# Edits to a minibinder against FliT

The target is the flagellar protein FliT from Ramlibacter.

Target sequence: MASGDKESPLRYYLALEGASREMLEAARSGDWDTVCRLEGACAVVIARLRRLNESQPLSDGEQPERLRILRAILVNDAEIRRIAGPGAESMERERGWPGPNITLH

Starting binder sequence: SLSNKEKIENLKELLKVAEEVLGDPKMSKKEMKKKIEKVIKNFEPEVAEALLKLLNEIFDGPYGFSRTALRRFFLIAALA

Backbone model:
């Protein structure tokens, strides 16, 4: 394997799946500060992933793993929302969050 | 299936909608949902179906609408 292929978009997808699991664990523990911090970190990783995909897109053989990861993240997000329930709006007000910080070009 | 170029263009439209929706506090939930649905329907069918289900849960689900949930929706959709 050539040394010049060390940055794969798939590695970023895997990192995001890991962050998604961490967010769910934090939500289950009531640690919404960590959930919010991980959300911000994910936005940065997604911005980097988008740029990498423009120059080194995933191969057709890698698409099934991308889809598996996306489905896993969706499952985790649904569970985080169920845990948050009616309290999600209160947390937004308490923290004074603006809109998302998605720096995608 | 979608080409990489098509995925990149879908992502650009998604981000444009995200800025419009999240940046306009006066936009109605109906208008927000409509703008987002229009974009994600161009995604791969399996992905679009999953994202539409999530979107419906955010806007019409039992826990009420929140901008935090919508922000996470856009982050997830950006992976598609």

All structures and binding effects described here are inferred by computation, and none has been observed experimentally.

1. The first mutant is E44D+L54I+I76V. In the starting baseline, the binder's loop residue E44 pairs with target R66, L54 in helix 3 rests on target L74, and I76 in helix 4 lies against target I73, L74 and D77. The combination is expected to hurt. I54 still reaches L74, but D44 loses the salt bridge and V76 loses D77. Shorter side chains may be the problem, though no single edit can be blamed.

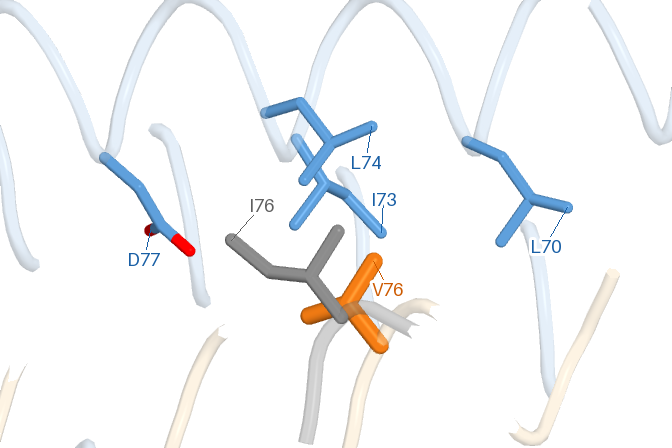
I76V beside target L70, I73, L74 and D77, with the old side chain gray, the new one orange and target residues blue. Each close-up shows one of several predicted models, with close polar atoms joined by dashes; the text follows the consensus of the predictions, so the two can differ.

2. R72N replaces a helix 4 arginine that forms salt bridges with target E39 and D77. This mutant is far inferior by the score. The binder can no longer be placed reliably on the target, probably because a short, neutral asparagine cannot link the two carboxylates.

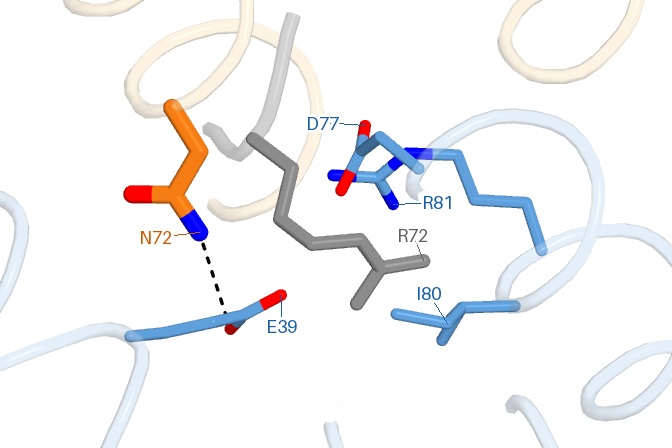
R72N with target E39, D77, I80 and R81.

3. T68N changes a helix 4 threonine that only grazes target E39 and E92. The edit is expected to hurt. N68 hydrogen bonds to E92, while the salt bridge from binder E57 to target R81 disappears. That may be a poor exchange, but the contacts do not clearly explain the result.

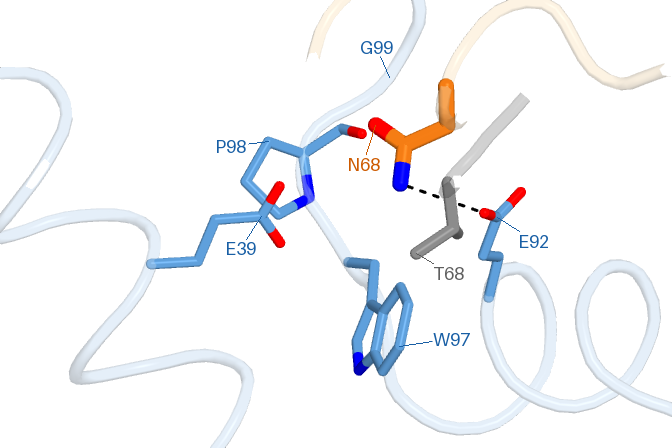
T68N with target E39, E92 and W97.

4. F74N, also in helix 4, removes a phenylalanine that makes marginal contact with target I102. By the score, the mutant is far inferior, and it yields no dependable model of the complex. So faint a contact hardly accounts for this; more likely the ring supports the binder's own fold.

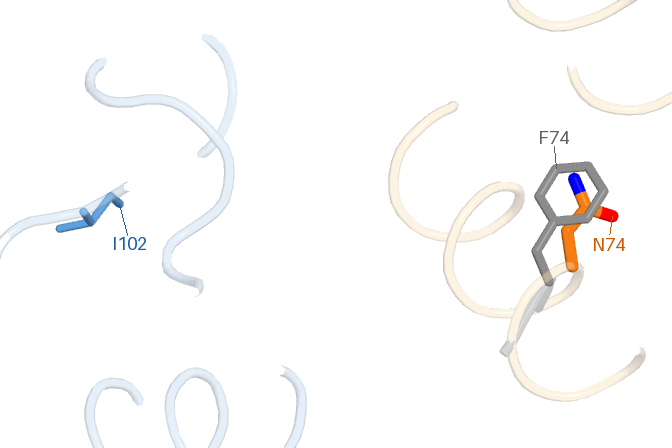
F74N beside target I102.

5. In K12E+L54D+A78W, the original K12 in helix 1 has no lasting target contact, L54 rests on target L74, and A78 in helix 4 brushes target I46 and L104. Together the edits are expected to hurt badly. E12 remains unengaged, D54 pairs with target R81, and W78 lies against target I46 and R50, but binder N4, I8 and L11 lose their contacts. The bulky tryptophan may displace helix 1, or D54 may repel target D77.

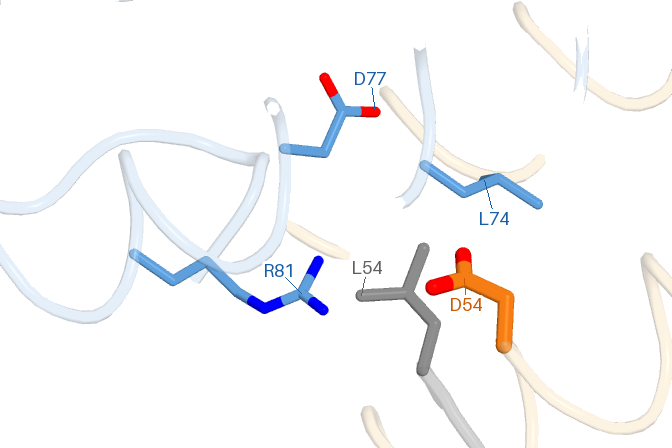
L54D with target L74, D77 and R81.

6. R67A trims a helix 4 residue that has a backbone hydrogen bond with target E92. The score rates it inferior to the baseline. A67 has no persistent partner, and binder L15 loses target L104. Since alanine retains the backbone groups, the larger side chain may help position this end of the helix.

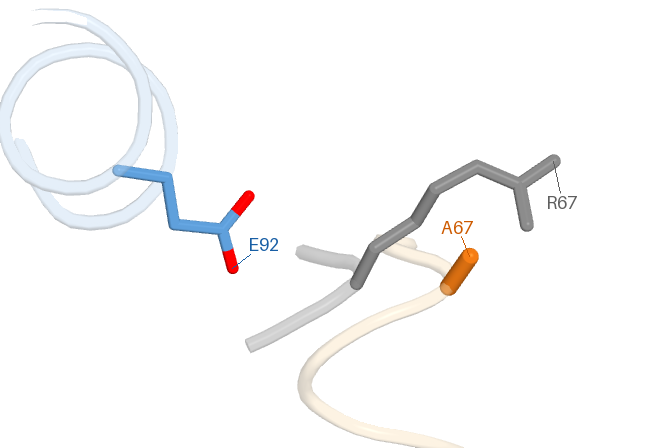
R67A beside target E92.

7. L54R puts arginine in place of the helix 3 leucine that rests on target L74. It is expected to help greatly, and this mutant becomes the baseline. R54 keeps L74, reaches target A78 and forms a salt bridge with target D77. Its aliphatic stem apparently does the leucine's job while its charged tip adds a partner. That seems to outweigh the loss of bridges from binder E57 to target R81 and from binder R71 to target E39.

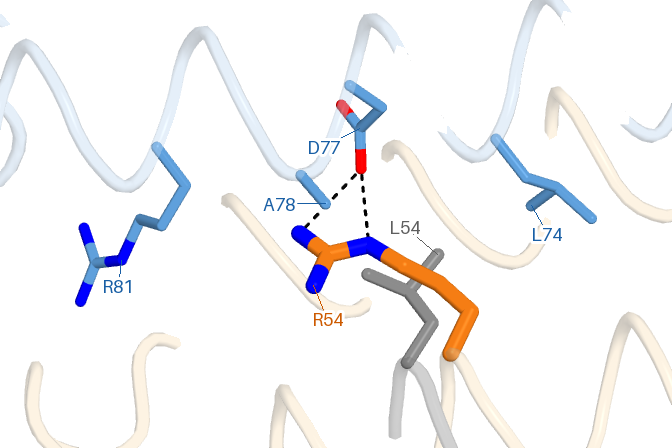
L54R with target L74, D77, A78 and R81.

8. L15D changes a helix 1 leucine that now lies against target R50 and L104. The mutant is superior by the score, so the edit is carried forward with L54R. D15 trades those contacts for a salt bridge with R50, suggesting that a carboxylate suits this basic neighbor better than a hydrocarbon does.

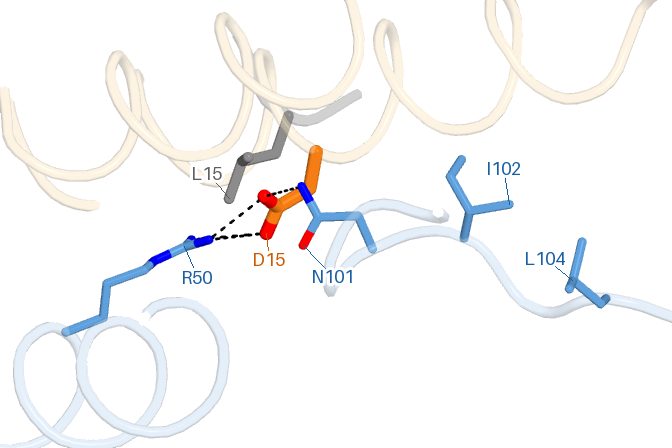
L15D with target R50, I102 and L104.

9. L79I alters a helix 4 leucine that contacts target Y13, L16 and I46 and has a backbone hydrogen bond with Y13. The score is essentially unchanged, and leucine stays. I79 keeps Y13 and I46 but exchanges L16 for target L49 and L70, so this hydrophobic patch seems to accept either shape.

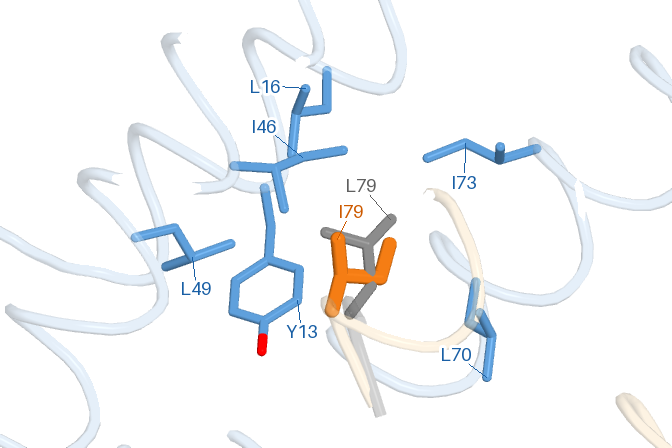
L79I among target Y13, L16, I46, L49 and L70.

10. Y63E replaces a loop tyrosine that leans on target R81 and R82, with a backbone hydrogen bond to R81. It is expected neither to help nor to hurt, and is not kept. E63 preserves these contacts without gaining a salt bridge, which suggests that they do not depend on the ring.

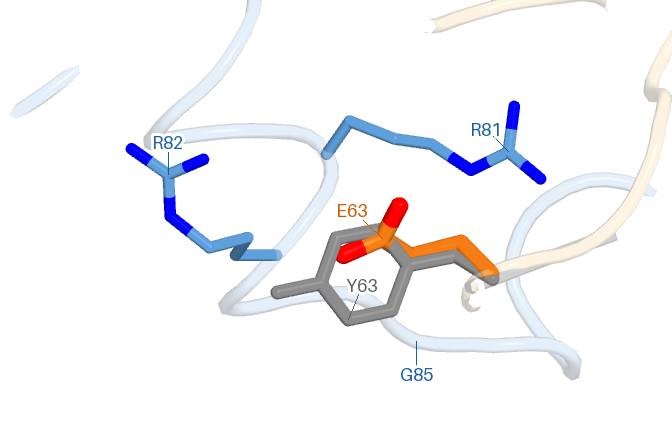
Y63E with target R81, R82 and G85.

11. L11Y+E19Y+R71I spans helices 1 and 4. Binder L11 contacts target R50, E19 has no regular partner, and binder R71 lies against target W97 and P98. The result is far inferior by the score. Y11 adds a backbone hydrogen bond with R50, Y19 stays unengaged, and I71 shifts to target P100 and I102. Removing a positive charge near target E39 might contribute, but the contacts do not single out a cause.

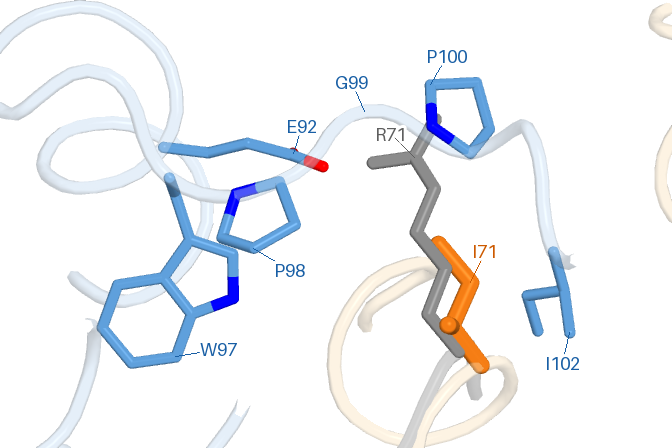
R71I with target W97, P98, P100 and I102.

12. N4L changes the helix 1 asparagine that sits against target P57. The mutant comes out level with the baseline by the score and is set aside. L4 touches target E54 as well as P57, but extra packing here appears to be worth little.

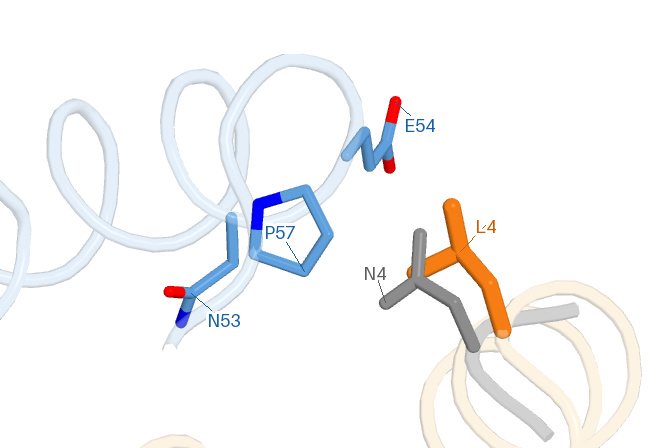
N4L with target N53, E54 and P57.

13. T68R revisits the helix 4 threonine, which now hydrogen bonds to target E92 through both backbone and side chain and touches target W97. No appreciable effect is expected, and threonine remains. R68 stays against both residues and gains a salt bridge with target E39, but loses the hydrogen bonds. The gain and loss plausibly cancel.

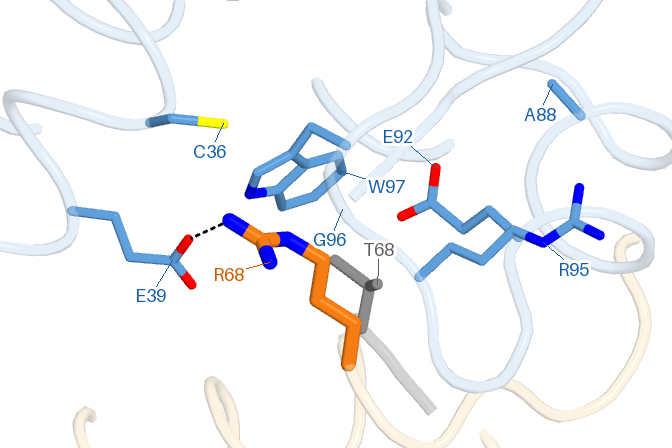
T68R with target E39, E92 and W97.

14. N4Q lengthens the helix 1 amide next to target P57 by a methylene group. The score hardly moves, so the baseline stands. Q4 keeps P57 and hydrogen bonds to the backbone of target N53. Taken with N4L, this suggests a tolerant position.

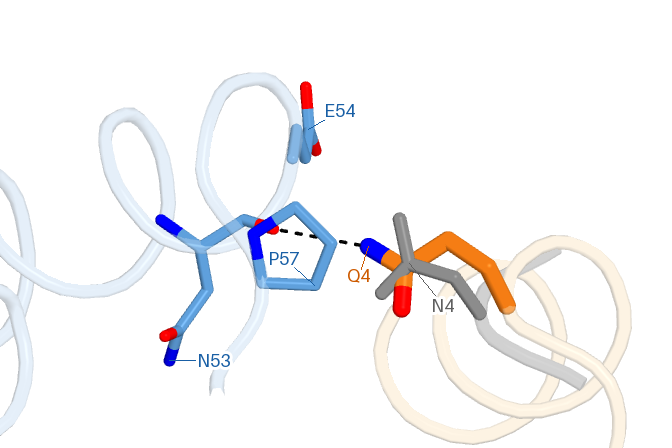
N4Q with target N53, E54 and P57.

15. In E46D+V47D+R67F, the old helix 3 residues E46 and V47 respectively skim target R71 and rest on target L70, while R67 in helix 4 now only brushes target E92. The set is expected to help and becomes the baseline. D46 contacts target L67, D47 keeps L70 while pairing with target R66, and F67 has a backbone hydrogen bond with E92. Binder K7 no longer crowds the like-charged R66, although binder L79 loses target I46 and its hydrogen bond with target Y13. Better charge matching around R66 is a plausible reason, but no edit is isolated.

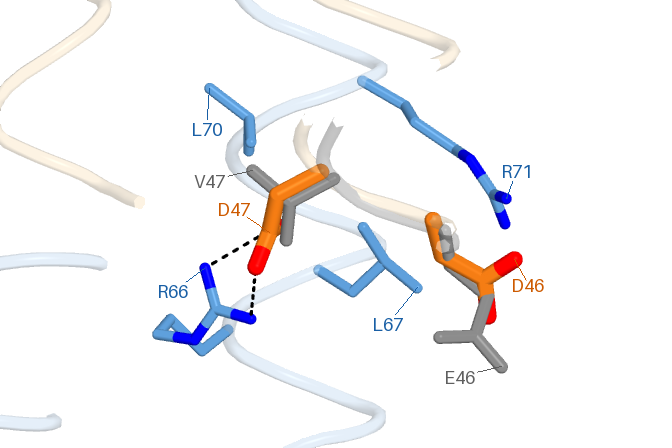
V47D and E46D with target R66, L67, L70 and R71.

16. Y63E is made again on this baseline, where the loop tyrosine still contacts target R81 and R82. The mutant is about equal by the score and is not carried forward. Glutamate again retains the packing and the backbone hydrogen bond with R81, so the loop's path may matter more than this side chain.

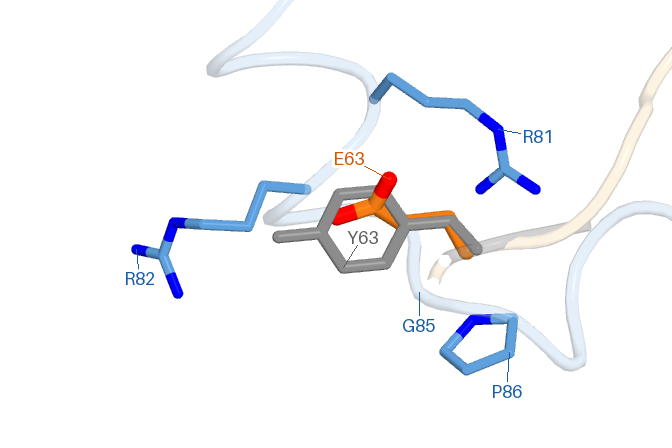
Y63E with target R81, R82, G85 and P86.

The best design overall is L15D+E46D+V47D+L54R+R67F. It is far superior to the start by the score, and its interface is predicted with confidence.

Final binder sequence: SLSNKEKIENLKELDKVAEEVLGDPKMSKKEMKKKIEKVIKNFEPDDAEALLKRLNEIFDGPYGFSFTALRRFFLIAALA

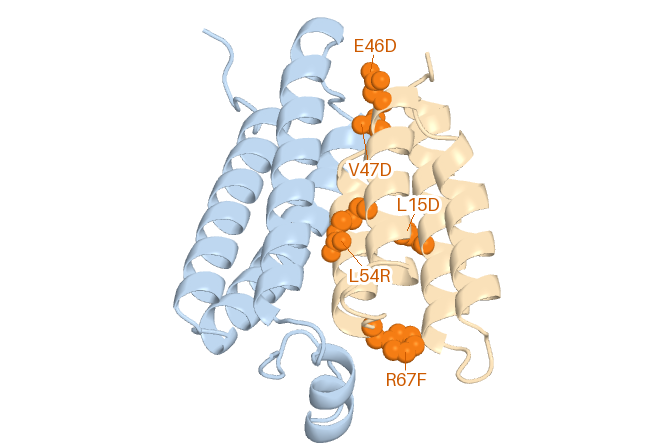
The whole final complex, with the target pale blue, the binder pale orange and side chains that differ from the start as orange spheres.

The predictions favor a binder that combines hydrophobic packing with well-matched charges. They call for long, positive side chains at binder positions 72 and 54, with R72 spanning target E39 and D77, and R54 lying across target L74 to reach D77. Aspartate is favored at binder position 15, facing target R50, and possibly at 47, facing target R66, although D47 is tested only alongside D46 and F67.

The modelled nonpolar contact comes largely from binder L51, L75, I76 and L79, which cover target Y13, L16, A43, I73 and L74. Aliphatic side chains suit these positions, and isoleucine serves about as well as leucine at 79. Binder F74 is worth retaining despite its small direct role, whereas positions 4 and 63 tolerate the replacements tried.

The predictions argue against asparagine at binder position 68, 72 or 74 and alanine at 67. They also disfavor E44D+L54I+I76V, K12E+L54D+A78W and L11Y+E19Y+R71I as sets. An added contact alone does not ensure better predicted binding, particularly when existing ones are given up for it.